The starting design is an 82-residue helical minibinder that lies against a putative thioesterase domain protein from an unclassified Oleiphilus. Everything said here about contacts and binding comes from computed structures, not from measurement.

Target sequence: MTKHFTRSQHEIASRALQDFFMLNVPLARAAEISVHSYDGEKLVFKAPLEPNINDKGTAFGGSIYVLCVSTAWGMSSIKAQELGLDGELVVAKAEIEYLRPLNEDLHAEAVSPDEESLQHFKESFERHGKAVFELDVVANNSEGKACARFRGKYALLKRK

Starting binder: MTRKEFLEELLKQVRKSKSEDMRMYSTSLVEFGIELFEKDPEGFTIDDLIFLIRWLVNIAYNLDKKVYKKFKKLLKEAKKQQ

The predicted pose of the binder on its target:
């Protein structure tokens, strides 16, 4: 009974995230990061290759990182809102592994934590005033091959 | 208050904000909510409205504390209708 959110709510979340990055994250504007889709289970961010190109004609590793950390932040933010939690979201730890060159437009995908993880997160926040998500993000090419893997820890901290 | 009245009040409060960023981007989000309501008033439920207000509360926290407090009040009011 934990994931009965409407298509309107998914669209609202996508629009809110898009507006947030355009307002508050100048580097995301420079990379032209945008929300590709959110369906309640998967969140996909995208960015065009051209402004994110390295000296070899492939995606700059820094841009891949920014896309991934932003996608995981976005999923964490959406789930906190779906759980009805009011807090400040911060990244606590992040790791990335670069697996192969990416020579096309960038896409990064995060998958929702499972229901047990979401419930534990909500209970921790309500009991202790903070909770942590650990999220994976994959940047895939159009063939479905992983070009980078990202893992981040995101803390939601109660507002004063 | 009706869902329409909530949306109108949200728009009013965003437009009154002294924060240019709050006015520019949060107006767009509220107008999107109004669009969803106008396209399908029966399909845009009180739960959808509550979800929209939660995003607006989150945006306002760091941009305009007066608007943040007003949105928190509106959120509580909307929840009474769930």
């Amino acid at each position: 009974m934990t994931k009965h959110f409407t298509r309107s709510q998914h669209e609202i979340a996508s629009r809110a995230l898009q507006d947030f990055f355009m307002l508050n994250v100048p580097l995301a504007r420079a990379a032209e990061i945008s929300v590709h889709s959110y369906d309640g289970e998967k969140l996909v961010f995208k960015a065009p290759l051209e402004p994110n190109i390295n000296d070899k004609g492939t995606a700059f590793g820094g841009s891949i990182y920014v896309l991934c950390v932003s996608t995981a932040w976005g999923m964490s933010s959406i789930k906190a809102q779906e759980l009805g939690l009011d807090g400040e979201l911060v990244v606590a730890k992040a790791e990335i592994e670069y697996l192969r060159p990416l020579n096309e437009d960038l896409h990064a995908e995060a998958v929702s934590p499972d229901e047990e993880s979401l419930q534990h997160f909500k209970e921790s926040f309500e009991r202790h005033g903070k909770a942590v998500f650990e999220l994976d993000v994959v940047a895939n090419n159009s063939e479905g091959k992983a070009c980078a893997r990202f893992r981040g820890k995101y803390a939601l901290l109660k507002r004063k | 208050m009706t869902r329409k009245e909530f949306l109108e009040e949200l728009l009013k409060q965003v437009r009154k904000s002294k924060s240019e960023d709050m006015r520019m981007y949060s107006t767009s989000l509220v107008e999107f909510g109004i669009e969803l309501f106008e396209k399908d008033p029966e399909g845009f439920t009180i739960d959808d409205l509550i979800f929209l207000i939660r995003w607006l509360v989150n945006i306002a926290y760091n941009l305009d504390k007066k608007v943040y407090k007003k949105f928190k009040k509106l959120l509580k009011e909307a929840k009474k209708q769930q």

Binder helix 2 runs along the target helix that carries Ile12, Arg15, Ala16 and Leu23. Binder helix 3 sets Phe51 and Trp55 between that helix and another bearing target Ile78 and Gln81. Further along, helices 3 and 4 reach the target's Asp86, Glu88 and Arg159. Each step mutates the reference, meaning the best binder so far, initially the starting design.

Step 1 changes leucine 29 to alanine and phenylalanine 51 to histidine, and the predicted effect is strongly negative. Ala29 is too short to keep leucine's packing against target Arg15 and Ala16. His51 holds target Gln9 and Ile12 and adds Phe5, but leaves Ala13, Gln81 and Glu82. Lost nonpolar packing on either binder helix could be responsible, and several hydrogen bonds disappear elsewhere.

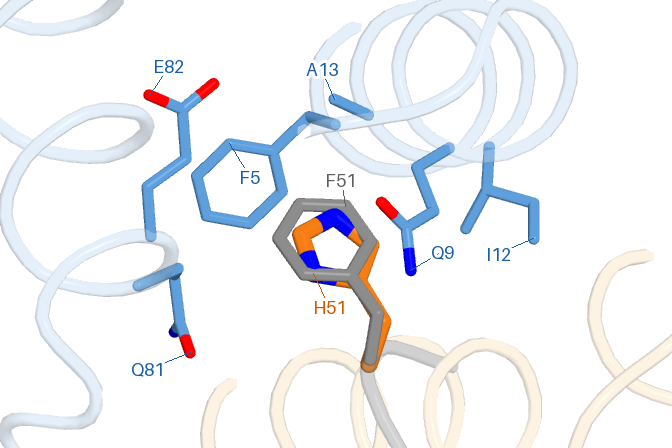
Phenylalanine 51 to histidine near target Phe5, Gln9, Ile12 and Gln81, with the old side chain gray, the new one orange and target residues blue. Each close-up shows one of several predicted models, with close polar atoms joined by dashes; a bond that most other predictions lack is treated as absent in the text.

Step 2, leucine 29 to valine with aspartate 47 to tyrosine, gives a poorer predicted binder. Valine keeps target Ala16 but no longer reaches Arg15. Position 47 only grazes target Gln9 with either side chain, so the shortened residue 29 is the likelier cause, though it is not isolated.

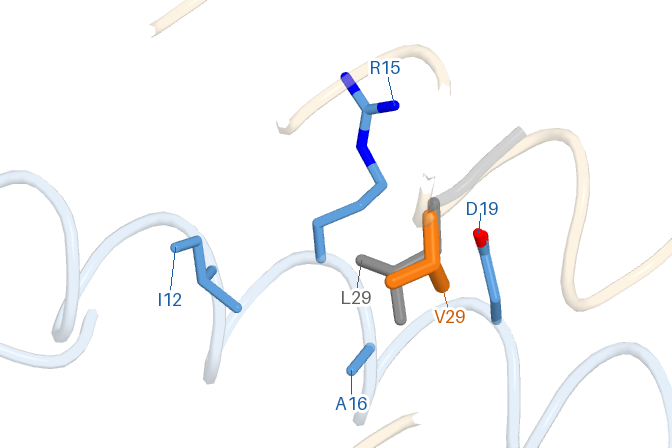
Leucine 29 to valine beside target Ile12, Arg15, Ala16 and Asp19.

In step 3, leucine 29 to tryptophan and tryptophan 55 to methionine are expected to reduce affinity greatly. No reliable bound arrangement emerges, so the new contacts are unknown. Methionine may be unable to replace the broad ring lying across both target helices, and tryptophan may crowd position 29.

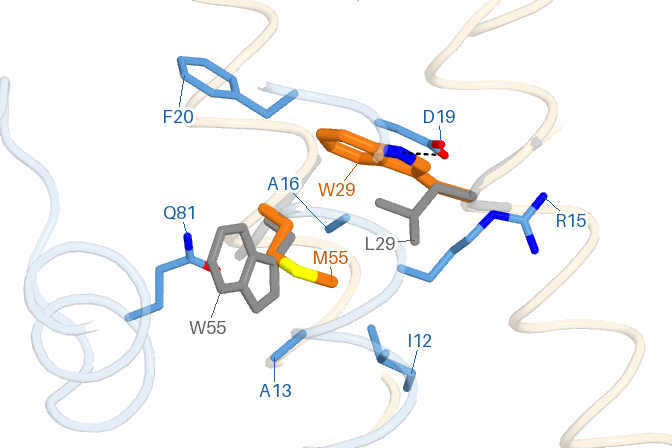
Tryptophan 55 to methionine and leucine 29 to tryptophan, with target Ala13, Arg15, Ala16 and Gln81.

Step 4 mutates aspartate 48 to asparagine and lysine 72 to alanine, and the result is expected to be a weaker binder. Residue 48 trades hydrogen bonds with target Thr6 and Gln9 for contact with Phe5. On helix 4, Ala72 cannot keep the salt bridge to target Asp86, and binder Tyr68 lets go of it too. New contacts elsewhere apparently do not compensate.

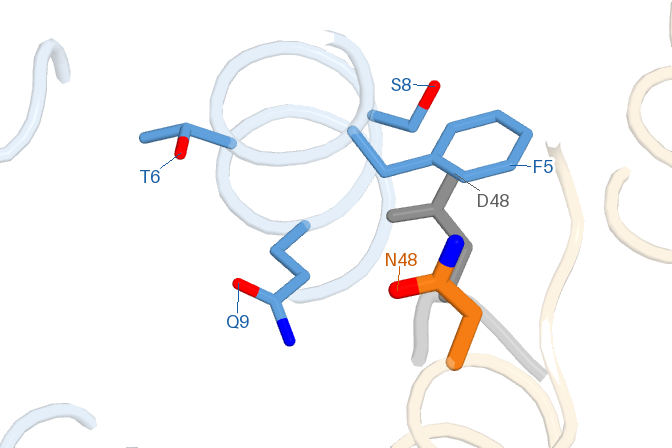
Aspartate 48 to asparagine among target Phe5, Thr6, Ser8 and Gln9.

Step 5 changes only tyrosine 61 to aspartate, yielding a far poorer predicted binder. The ring that lay against target Arg159 gives way to a salt bridge, while binder Arg54, Asn62 and Tyr68 lose their hydrogen bonds to the target. The ring probably helps seat this whole region in a way that a short, charged side chain cannot.

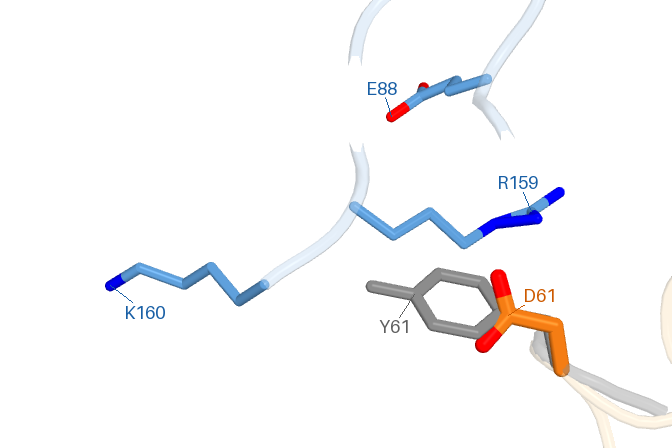
Tyrosine 61 to aspartate next to target Glu88, Arg159 and Lys160.

For step 6, serine 28 to aspartate with leucine 29 to glutamate, the predicted effect is negative. Serine's hydrogen bond and leucine's packing with target Arg15 are both lost. An arginine might seem to invite acids, but both new carboxylates sit near target Asp19, which likely repels them.

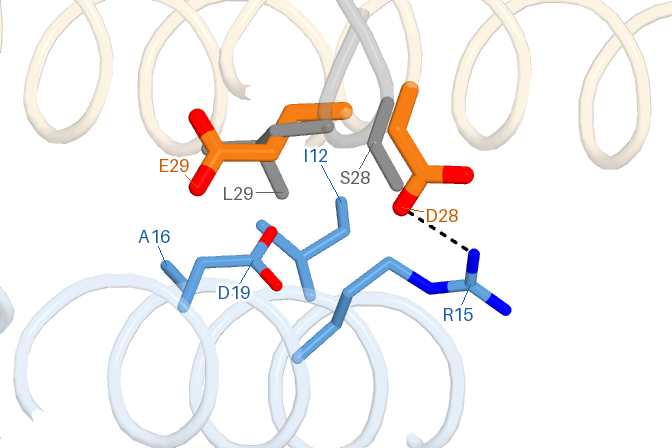
Serine 28 to aspartate and leucine 29 to glutamate near target Arg15, Ala16 and Asp19.

Step 7 changes aspartate 21 to lysine and asparagine 58 to serine. The pair is expected to enhance affinity, and both mutations enter the reference. Asp21 rested on target Leu23, whereas Lys21 only brushes Leu23 and Asn24. Ser58 gives up asparagine's hydrogen bond to target Arg159, keeping faint contact with it and Gln81. These lighter contacts do not explain the gain.

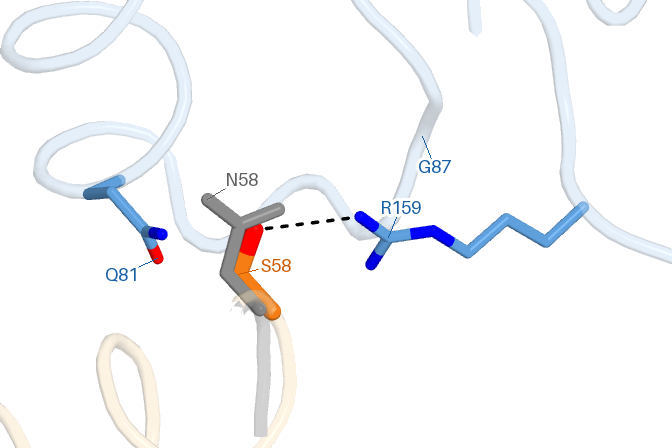
Asparagine 58 to serine with target Gln81, Gly87 and Arg159.

Step 8, asparagine 62 to threonine, leaves predicted affinity about the same, and the reference keeps Asn62. The hydrogen bond to target Glu88 fades to a marginal contact, suggesting that this bond contributes little by itself.

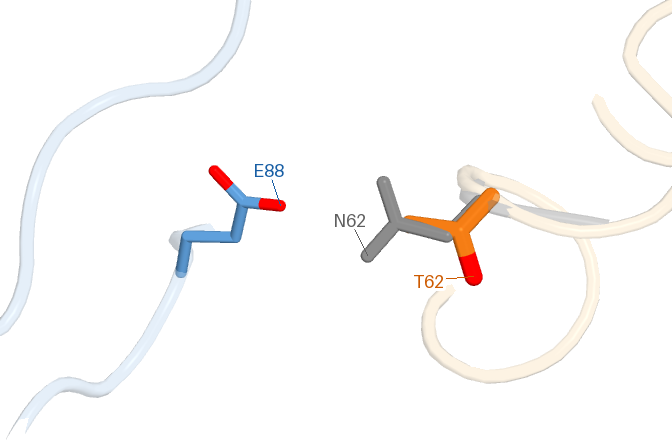
Asparagine 62 to threonine beside target Glu88.

Step 9 combines leucine 29 to isoleucine with tryptophan 55 to serine and is expected to give a much weaker binder. Tryptophan covered target Ala13, Ala16 and Leu17 on one helix and Ser77, Ile78 and Gln81 on the other. Serine offers only a hydrogen bond to Gln81, probably leaving a largely nonpolar hollow unfilled. Ile29 also loses target Arg15, so the cost may be shared.

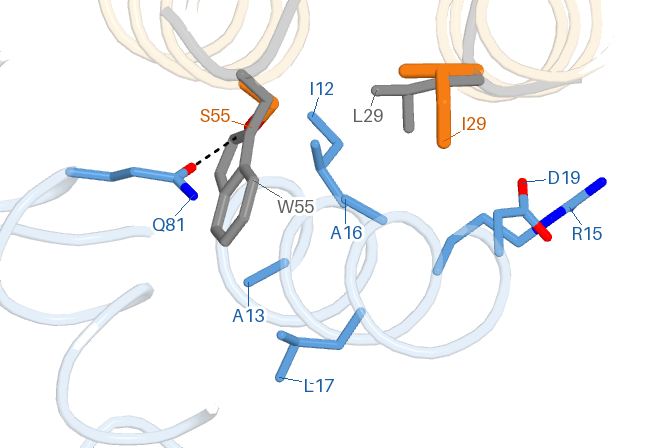
Tryptophan 55 to serine and leucine 29 to isoleucine, with target Ala13, Arg15, Ala16, Leu17 and Gln81.

In step 10, tyrosine 25 to valine and leucine 29 to lysine have a large negative predicted effect. In the current reference, Tyr25 lies along target Ala16, Asp19, Phe20 and Leu23 and hydrogen-bonds to the backbone there, while valine retains only Leu23. Lys29 forms a salt bridge with target Asp19, but both it and binder Ser28 lose Arg15. The new charge pair seems unable to offset these losses.

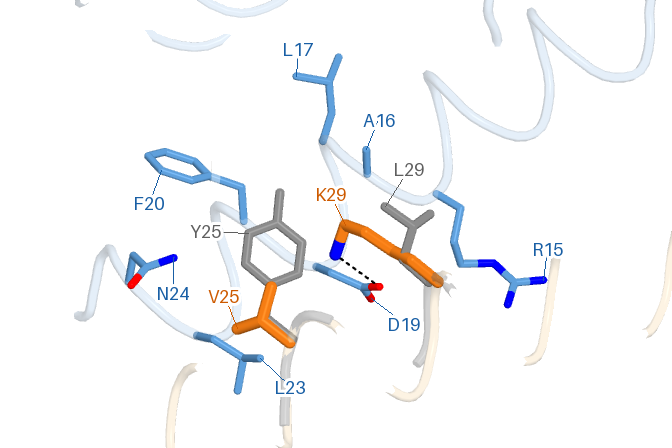
Tyrosine 25 to valine and leucine 29 to lysine along target Arg15, Ala16, Asp19, Phe20 and Leu23.

Step 11 takes leucine 36 to alanine and arginine 54 to threonine, producing a much poorer predicted binder. Ala36 withdraws from target Ile12. Thr54 loses arginine's hydrogen bond to the backbone of target Gln81 and its contact with Gly84. Binder Ser28 and Leu29 also release target Arg15, so shortening these side chains may shift how the helices sit.

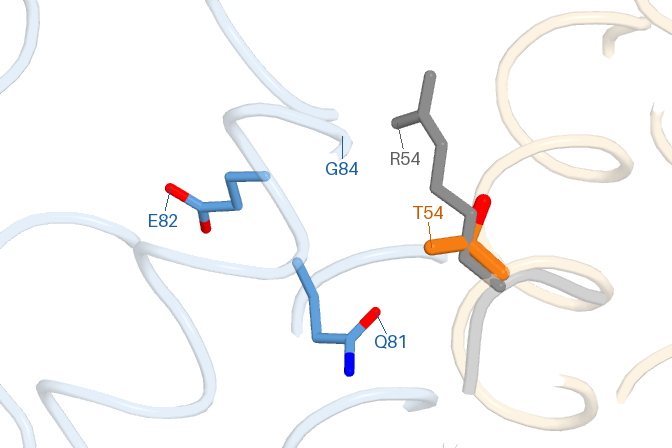
Arginine 54 to threonine near target Gln81, Glu82 and Gly84.

Step 12, leucine 29 to isoleucine with tyrosine 68 to phenylalanine, is expected to reduce affinity sharply. Isoleucine, branched closer to the backbone than leucine, again misses target Arg15. Phenylalanine lacks the hydroxyl that bonded to target Asp86, and binder Arg54 loses its backbone hydrogen bond too. Both mutations look conservative, yet each removes a specific contact.

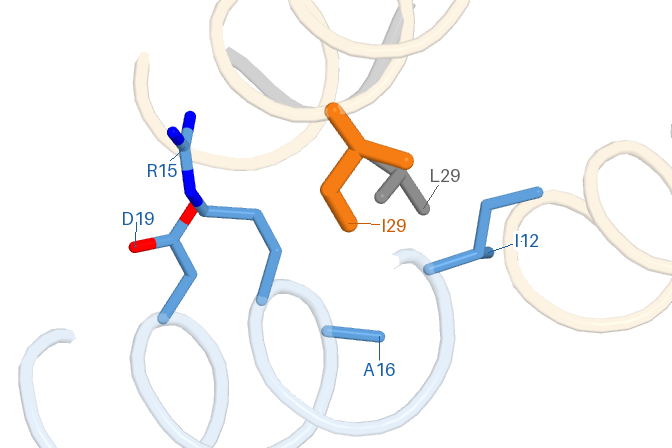
Leucine 29 to isoleucine against target Ile12, Arg15, Ala16 and Asp19.

With aspartate 48 to tyrosine and tyrosine 61 to glutamine, step 13 is expected to yield a far weaker binder. Tyr48 still bonds to target Thr6 and lies over Ser8 and Gln9, but drops the hydrogen bond to Gln9. Gln61 bonds to target Arg159 while leaving Glu88, as does binder Asn62. As in step 5, a polar link may be a poor substitute for the ring, although Tyr48 could also contribute.

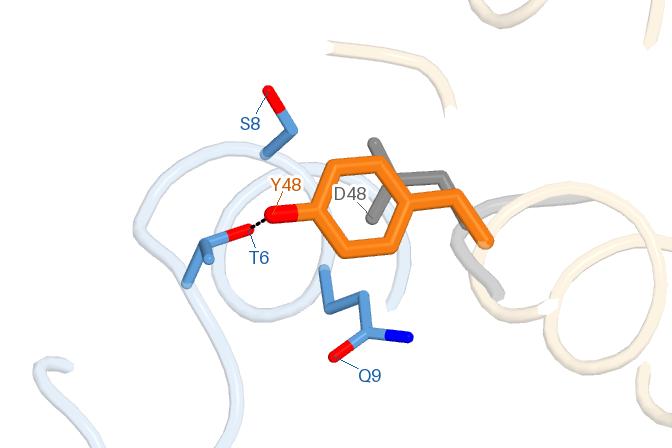
Aspartate 48 to tyrosine with target Thr6, Ser8 and Gln9.

Step 14 changes tyrosine 25 to glutamine alone, and this better predicted binder becomes the reference. Glutamine gives up tyrosine's contacts with target Ala16, Asp19 and Phe20, keeps Leu23 and gains a hydrogen bond to Asn24. A slender side chain with a polar tip seems to suit this spot. Valine in step 10 also kept Leu23 but could not make that bond.

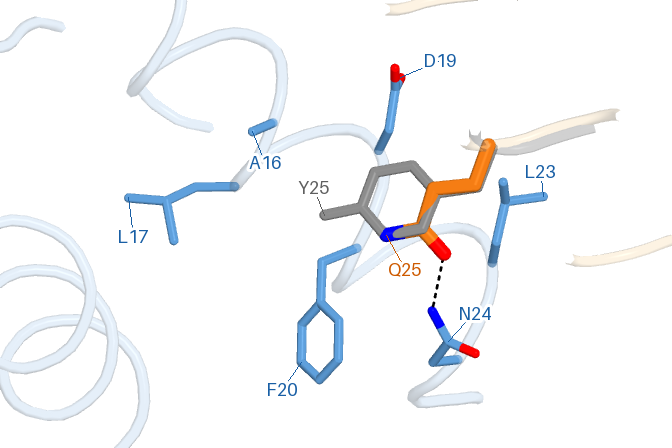
Tyrosine 25 to glutamine near target Asp19, Phe20, Leu23 and Asn24.

In step 15, leucine 29 to glutamine has an essentially neutral predicted effect, so Leu29 stays. Glutamine preserves packing with target Arg15 and Ala16 and adds a hydrogen bond to the Ala16 backbone. This suggests that reaching both residues matters more here than being strictly nonpolar.

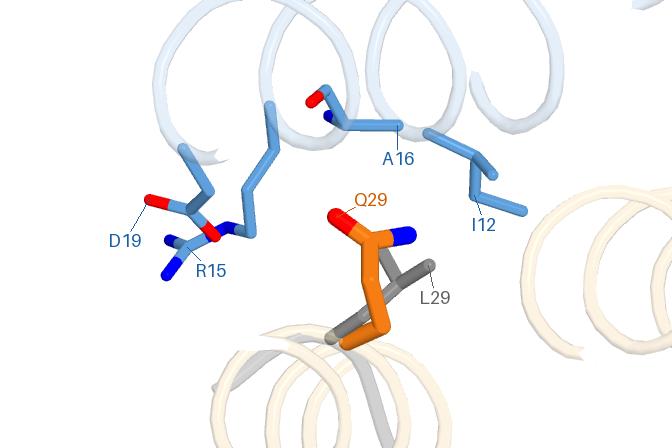
Leucine 29 to glutamine beside target Ile12, Arg15, Ala16 and Asp19.

Step 16 pairs serine 26 to glycine with phenylalanine 32 to leucine. The predicted effect is positive, and both join the reference. Position 26 has no lasting target contact before or after. Leu32 leaves target Glu11 but keeps Ile12 and Arg15. Meanwhile binder Lys21 bonds to the backbone of target Leu23, the backbone of binder Ser28 bonds to target Arg15, and binder Leu29 reaches target Ile12. Helix 2 may settle closer, though neither mutation can be credited alone.

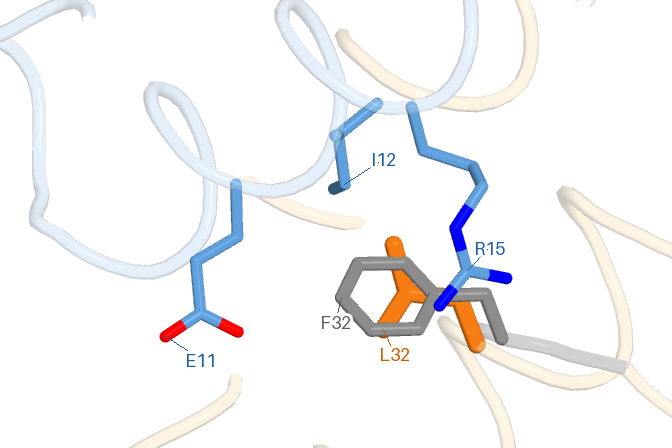
Phenylalanine 32 to leucine with target Glu11, Ile12 and Arg15.

This reference is the best design overall and a far better predicted binder than the start, with a confidently modelled interface. It carries Lys21, Gln25, Gly26, Leu32 and Ser58.

Final binder: MTRKEFLEELLKQVRKSKSEKMRMQGTSLVELGIELFEKDPEGFTIDDLIFLIRWLVSIAYNLDKKVYKKFKKLLKEAKKQQ

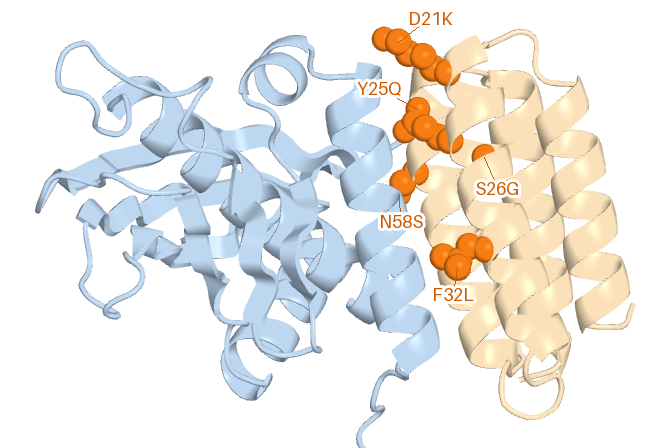
The final complex, with the target pale blue, the binder pale orange and side chains that differ from the start as orange spheres.

Against this target, the predictions favor a nonpolar core with polar contacts around it. Large aromatics at binder positions 51 and 55 span the two target helices, while leucines 29, 32, 36 and 52 gather around target Ile12. Position 29 does best with an uncharged side chain that reaches target Arg15 and Ala16, either leucine or glutamine. Single mutations support tyrosine at 61, against target Arg159, and glutamine at 25, bonded to target Asn24.

Paired mutations give less direct support for keeping Asp48 by target Thr6 and Gln9, Arg54 on the backbone of target Gln81, and Tyr68 and Lys72 at target Asp86. They also favor binder Lys21 with Ser58, and Gly26 with Leu32. The predictions argue against small replacements in the core, acids beside target Asp19, and valine or isoleucine at 29, all seen only in combinations, and against trading the ring at 61 for a salt bridge.